# A nanobody against a cupin domain

The surface covered by this nanobody, on a cupin type-2 domain-containing protein from Gammaproteobacteria, consisted mostly of loops, together with a few helix and strand residues and the C-terminal tail. It mixed exposed hydrophobic side chains with charged groups and accessible backbone.

Target sequence: MIKTRIIETAIDENGNSYIFLDKEQTGWDLPGHTITDLFFSEQCPPDMLATNHEMEDKNFNLKPNQLRFFRSDIFPTKPVYDKLPSDEKPKDFKTLFYHSTTTVDYVMVTRGEIVMIVADKKVTLKAGDVVIQRGAAHAWHNYTNEVATIMGVMIGVELPKQFKRIDTVQPD

Starting nanobody: EVQLVESGGGLVQTGDSLRLSCAASGSILSFHPTAWFRQAPGKQRELVARVNFMGGAYYADFAKVRFTISRDTAKQTVYLQMSSLRPEDTAVYYCAVARDEKNYWGQGTQVTVSS

Computed backbone of the complex, before any changes:
Amino acid sequence: MIKTRIIETAIDENGNSYIFLDKEQTGWDLPGHTITDLFFSEQCPPDMLATNHEMEDKNFNLKPNQLRFFRSDIFPTKPVYDKLPSDEKPKDFKTLFYHSTTTVDYVMVTRGEIVMIVADKKVTLKAGDVVIQRGAAHAWHNYTNEVATIMGVMIGVELPKQFKRIDTVQPD
Amino acid sequence: EVQLVESGGGLVQTGDSLRLSCAASGSILSFHPTAWFRQAPGKQRELVARVNFMGGAYYADFAKVRFTISRDTAKQTVYLQMSSLRPEDTAVYYCAVARDEKNYWGQGTQVTVSS
């Protein structure tokens, strides 16, 4: 069970600094991933004085100007794929977890090694490396035997006309 | 084999709310995008809302304010919450999942909104 200590600071009515929150947050699971919700804001820019950061929805569903700060722990990808029944898994291993979001994402690898897939390119990333996702469809794969961790902020945006949704159901 | 079963349709009044459900077989929703479509008599099937395997959602313009797509991956069920229903929302509503560039469709559930 993945747990993350979250400390949140604030200012009071006189502008004095204090510790608003010190808690342990438990992650929630997707296949091959554990997601930990760290912070949510209904608006961008965030309200410095807001005290409610509840994330009611375990889906990554962001409206324009909403903001999520998250941790994702990514387990070895091949065992996840190999265990799937043939009628539930994609035929091409490279398309597993391939998706786009209606967000700009600011991501750092904080533990281990991970491979990002974008179109026909693979990029190997190590702890300390950074990715800025400006709407590109991508997948995160872990080709090691150990858990890898990414941390990031996602900001919901208005979409440009050329944005393509590749993880969708189309009319026949 | 992919199987999708819609439920929750029925006859309602203008202004009512209705929640549709789509039960999926196996773990299909955990790995593949799903969507709700609708088809009114004499019209082409049109997208209502879609959700990817991570829960990221997209809505057609007519649905953005009044409809919410969601899912429960533990139950392998995708939902469509519809509010402030209007007669023009009358249609058969279909659940669909995309895999390997093919769509798999449920049988549909009828929604009828009386004035």

Every structure and binding outcome described here was computed, and none was measured. Residues are numbered sequentially along each chain, without an antibody numbering scheme. Each mutant was built from the working design, the best sequence up to that point, and compared with it.

## CDR1 and CDR3 beside the target's P31 and P90

The first mutation was S to I at position 30, in CDR1, where the serine rested against the target's P31. Against the working design, the mutant was predicted to lose on binding. It could not be placed reliably on the target, so its contacts were unknown. A bulkier, branched side chain may have been hard to accommodate there.

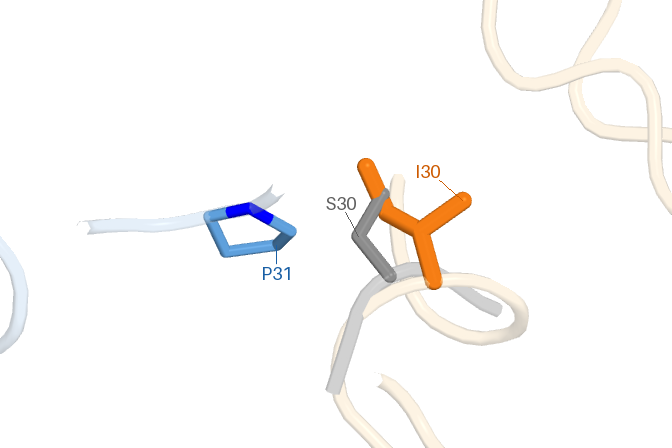
S to I at position 30 beside the target's P31, with the old side chain in gray, the new one in orange and target residues in blue. Only one of the repeated predictions is pictured each time, with dashes for its possible hydrogen bonds; the discussion ignores those that don't recur across predictions.

In CDR3, D to Y at position 100 replaced an aspartate that lay against the target's P90 and K91 and hydrogen-bonded to the K91 backbone. The modelling called this a setback for binding. No dependable arrangement of the complex emerged. A large, neutral ring was probably a poor substitute for a compact hydrogen-bond acceptor near a lysine.

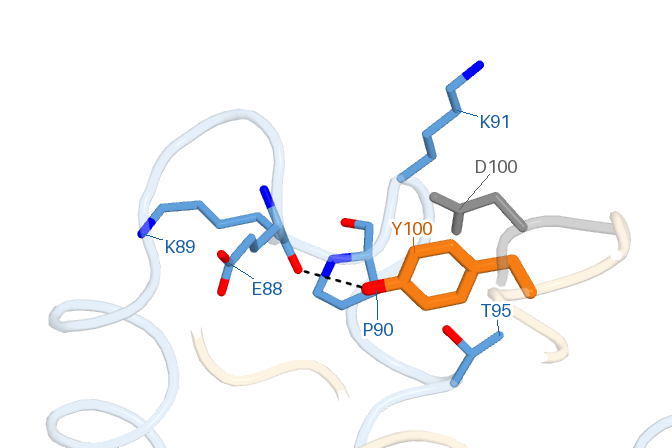
D to Y at position 100, with target residues E88 to K91 and T95.

The binder's H32, in CDR1, hydrogen-bonded to the backbone of the target's E88 and leaned on P90. Changing H to R at position 32 gave a probable loss in computed affinity. Again the binding geometry was unresolved. Arginine can donate hydrogen bonds, but its long, flexible chain may have fitted the proline less well than a ring did.

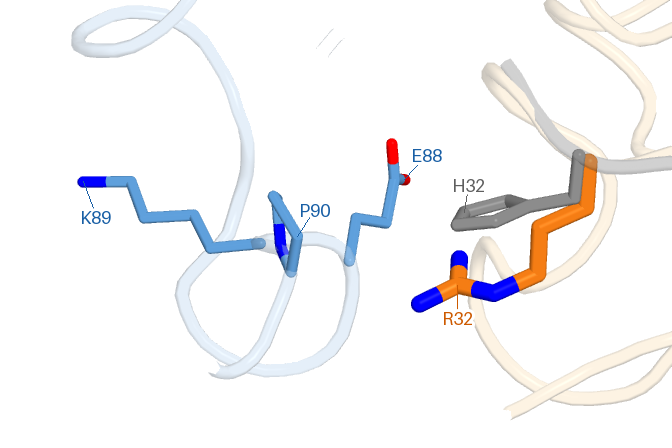
H to R at position 32, with the target's E88, K89 and P90.

The same histidine, with its contacts to E88 and P90, was then changed from H to Y at position 32. This sequence was predicted to bind more tightly and became the working design. Tyrosine kept both interactions. Elsewhere, the binder's Y58 gained contact with the target's L159, while its W105 lost touch with the target's D172. These shifts did not clearly explain the gain, although a larger ring that still donated a hydrogen bond plausibly suited the site.

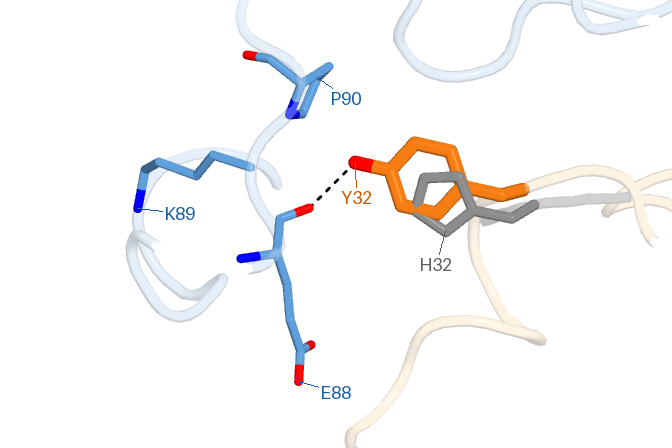
H to Y at position 32, with the target's E88, K89 and P90.

## The flanks of the interface

In CDR2, Y to V at position 58 removed a ring that lay against the target's T102 and L159. The mutant was expected to bind as before, and the working design stayed unchanged. Valine only grazed the target's T102 and R165, which suggested that the tyrosine's packing had contributed little.

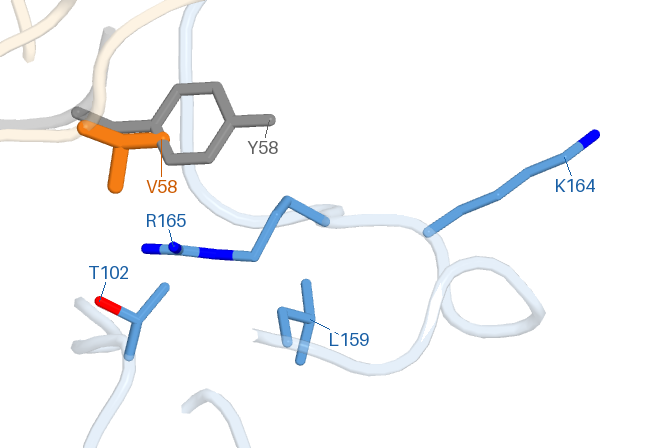
Y to V at position 58, with the target's T102, L159, K164 and R165.

In CDR1, S to P at position 27 altered a residue that hydrogen-bonded to the target's E88 through both backbone and side chain. Against the working design, this variant lost on predicted affinity. Proline merely brushed E88. The binder's W105 regained the target's D172, and its Y58 left L159. Having neither a backbone NH nor a hydroxyl, proline could donate no hydrogen bond, which was the likely cause.

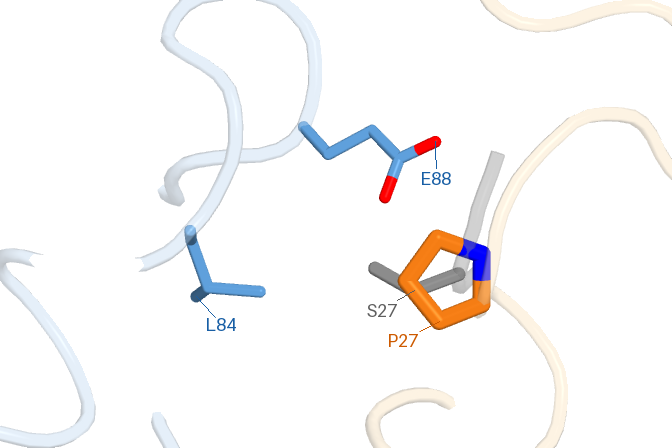
S to P at position 27, with the target's L84 and E88.

Next door, G to V at position 26 replaced a glycine that had only marginal contact with the target's E88. The mutant was predicted to lose heavily on binding, and no trustworthy model of its complex was obtained. Glycine can adopt backbone angles that strain valine, so it may have mattered by shaping the start of CDR1.

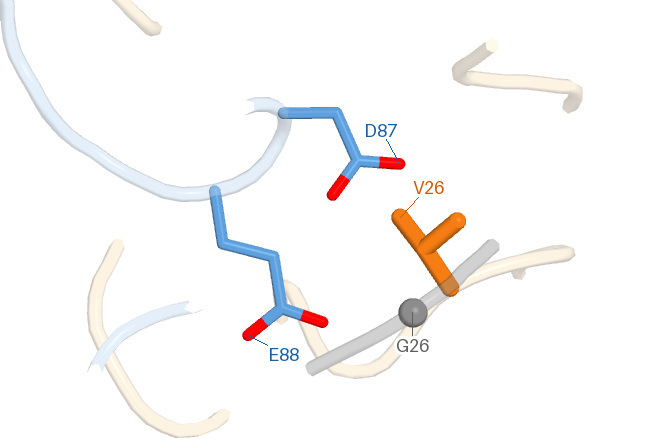
G to V at position 26, with the target's D87 and E88.

D to Y at position 100 was also made in the design carrying Y32, where the aspartate still contacted the target's P90 and K91 and bonded to the K91 backbone. This time the modelling indicated a large setback for binding. The nanobody again had no well-defined position on the target. Losses in both backgrounds supported the inference that this site favored a small polar acceptor over a bulky ring.

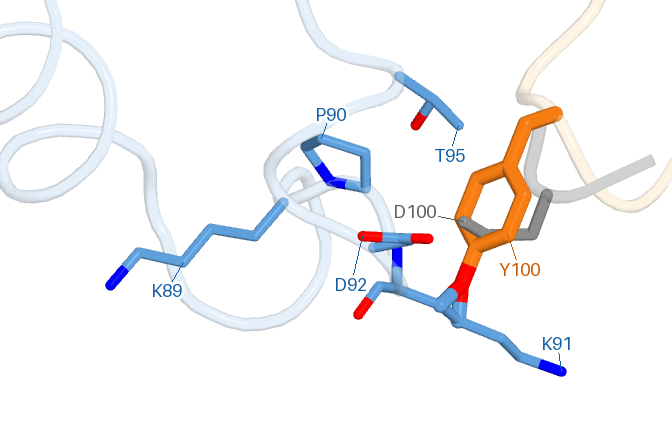
D to Y at position 100, with target residues K89 to D92 and T95.

## CDR2 along the target's F60 loop and R165

The binder's M54 sat against the target's L30, F60 and H99. Changing M to I at position 54 gave a probable gain in computed affinity, and the mutation joined Y32 in the working design. Isoleucine kept all three partners and added a backbone-to-backbone hydrogen bond with F60, a bond made by the neighboring G55 in later models. The stiffer, branched side chain may have filled this largely hydrophobic site while steadying the loop.

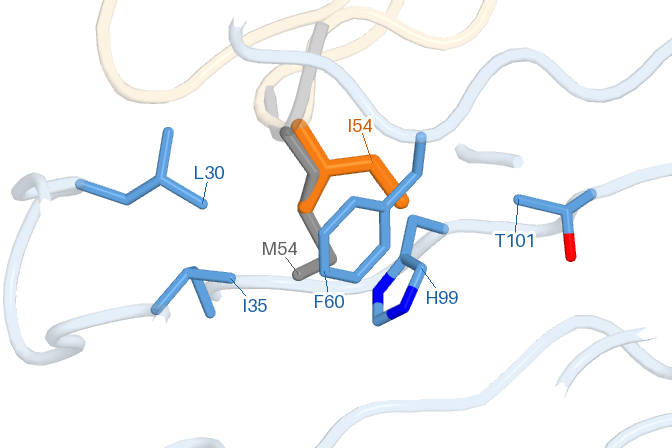
M to I at position 54, with the target's L30, I35, F60, H99 and T101.

A to I at position 57 enlarged a residue that touched the target's N61 and hydrogen-bonded to it through the binder's backbone. The sequence was predicted to bind with unchanged tightness and was not kept. Isoleucine stayed against N61 but lacked the hydrogen bond. Extra hydrocarbon apparently offered no net benefit beside this polar residue.

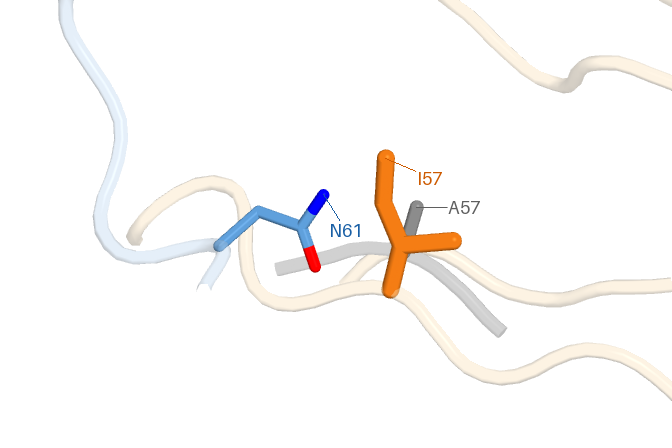
A to I at position 57, with the target's N61.

The binder's Y58 now lay against the target's R165. With Y to D at position 58, the nanobody was expected to bind more readily, and this mutation was carried forward. Aspartate kept the contact, formed a salt bridge with R165 and hydrogen-bonded to the target's N61. The binder's N52 also gained contact with the target's D167, and its A57 backbone bonded to the target's N59.

Since valine had made no real difference, the gain probably came from the carboxylate more than from removing the ring. The negative charge may also have eased repulsion between R165 and the binder's nearby R50.

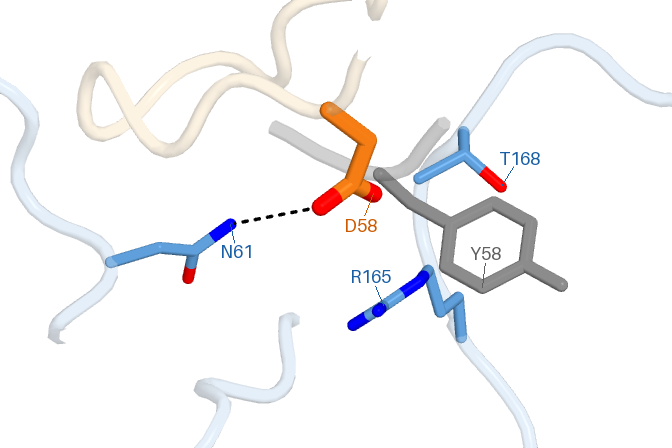
Y to D at position 58, with the target's N61, R165 and T168.

I to F at position 54 put an aromatic ring where isoleucine met the target's L30, F60 and H99. Against the working design, this variant lost on predicted affinity. Phenylalanine reached the same three residues, but the backbone bond between the binder's G55 and F60 disappeared. The ring may have been too bulky to let the loop sit closely.

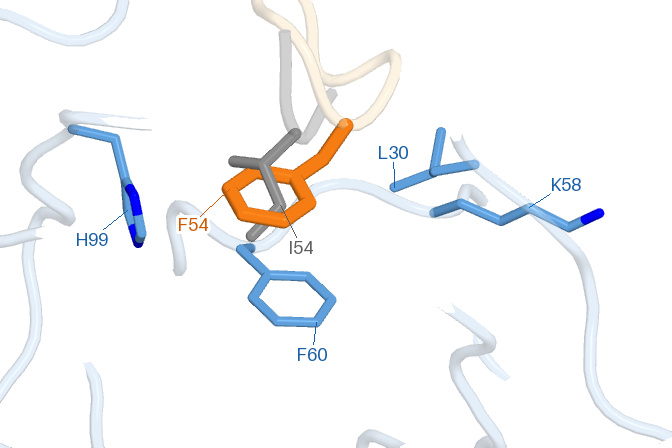
I to F at position 54, with the target's L30, K58, F60 and H99.

I to A at position 54 trimmed the same side chain, with its three target partners, to a methyl group. This mutant was also predicted to lose on binding. Alanine touched F60 and H99 but no longer reached L30. Hydrogen bonds from the binder's G55, A57 and D58 to the target's F60, N59 and N61, respectively, were lost as well. Taken together, the four residues tried here suggested a site best filled by a medium-sized, branched aliphatic group.

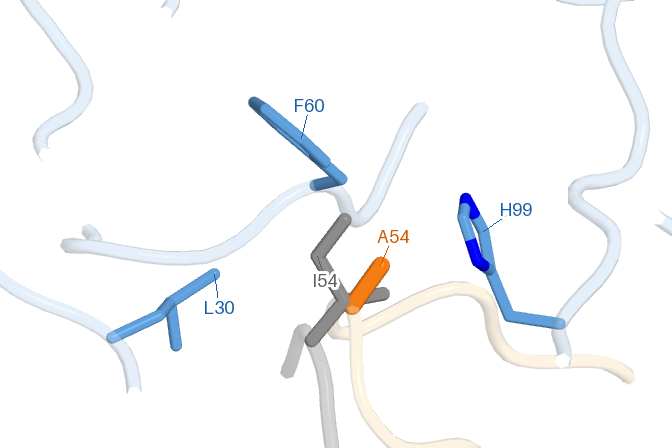
I to A at position 54, with the target's L30, F60 and H99.

G to M at position 56 added a side chain where glycine had skimmed the target's N59, F60 and N61. The modelling called it neutral for binding, and glycine was retained. Methionine settled against the target's F60, T101 and T102, while the same three hydrogen bonds from G55, A57 and D58 vanished. The new packing may have offset their loss, or those bonds may not have been decisive.

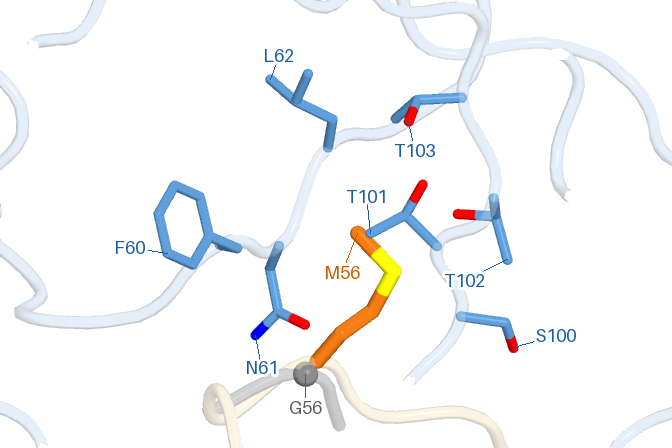
G to M at position 56, with target residues F60 to L62 and S100 to T103.

## CDR1 against hydrophobic target residues

The binder's F31 nestled among the target's P31, V80, L84, L96 and F97. Changing F to P at position 31 gave a probable loss in computed affinity. Proline retained these partners except V80, and the binder's I28 gained a backbone hydrogen bond to the target's E88. The smaller ring probably left the hydrophobic pocket underfilled, and it may also have constrained the loop.

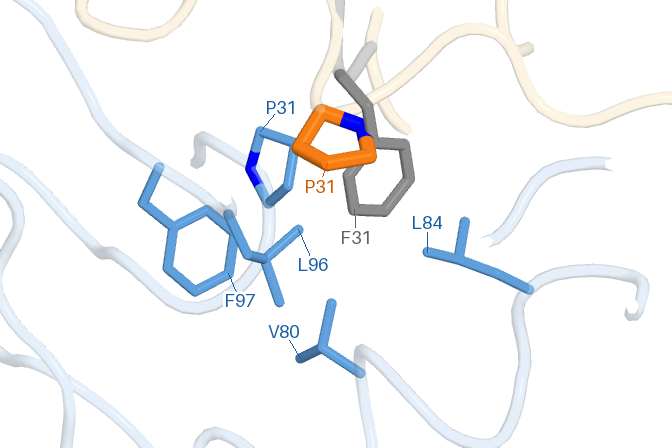
F to P at binder position 31, with the target's P31, V80, L84, L96 and F97.

T to N at position 34 changed a residue that had only glancing contact with the target's V169. The sequence was predicted to bind about as tightly and was not adopted. Asparagine was equally peripheral, so the exchange probably altered little at the interface.

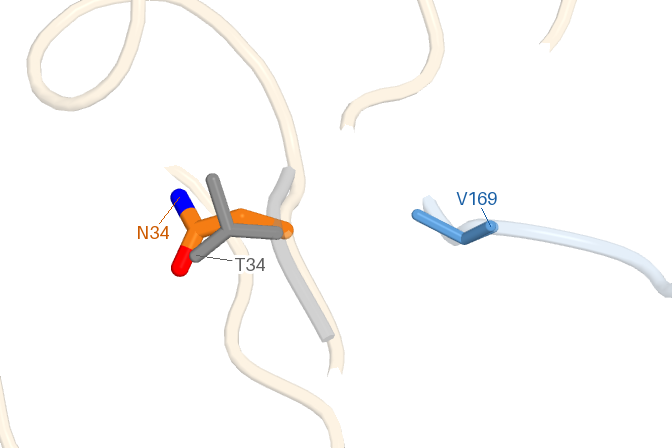
T to N at position 34, with the target's V169.

## The assembled interface

The best design carried three mutations: H to Y at position 32, M to I at position 54 and Y to D at position 58. It was predicted to bind far better than the starting nanobody, although its modelled interface was only moderately certain.

Final nanobody: EVQLVESGGGLVQTGDSLRLSCAASGSILSFYPTAWFRQAPGKQRELVARVNFIGGADYADFAKVRFTISRDTAKQTVYLQMSSLRPEDTAVYYCAVARDEKNYWGQGTQVTVSS

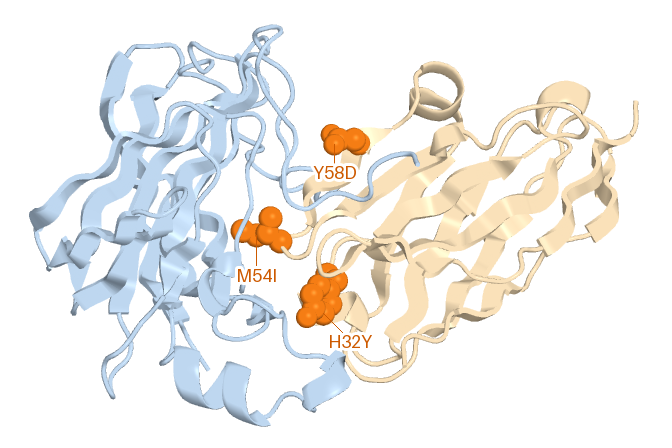
The whole final complex, with the target in pale blue, the binder in pale orange and the side chains that differ from the start as orange spheres.

The predictions favored a large aromatic side chain at binder position 31, in the target's pocket around V80, L84, L96 and F97, and a hydrogen-bonding ring at 32, beside the target's E88. They preferred isoleucine at 54, against the target's L30, F60 and H99, and aspartate at 58, facing its R165 and N61. They also favored keeping the binder's G26, the small polar S27 and S30, and D100 at the target's K91 backbone. The binder's P33, A35, F37, A98, N103 and W105 met the target's tail in the model, but were never varied.

The substitutions tried at 34, 56 and 57 made little predicted difference. The predictions argued against branched hydrophobic residues at 26 and 30, proline at 27 or 31, arginine at 32, tyrosine at 100, and either an aromatic ring or a very small side chain at 54.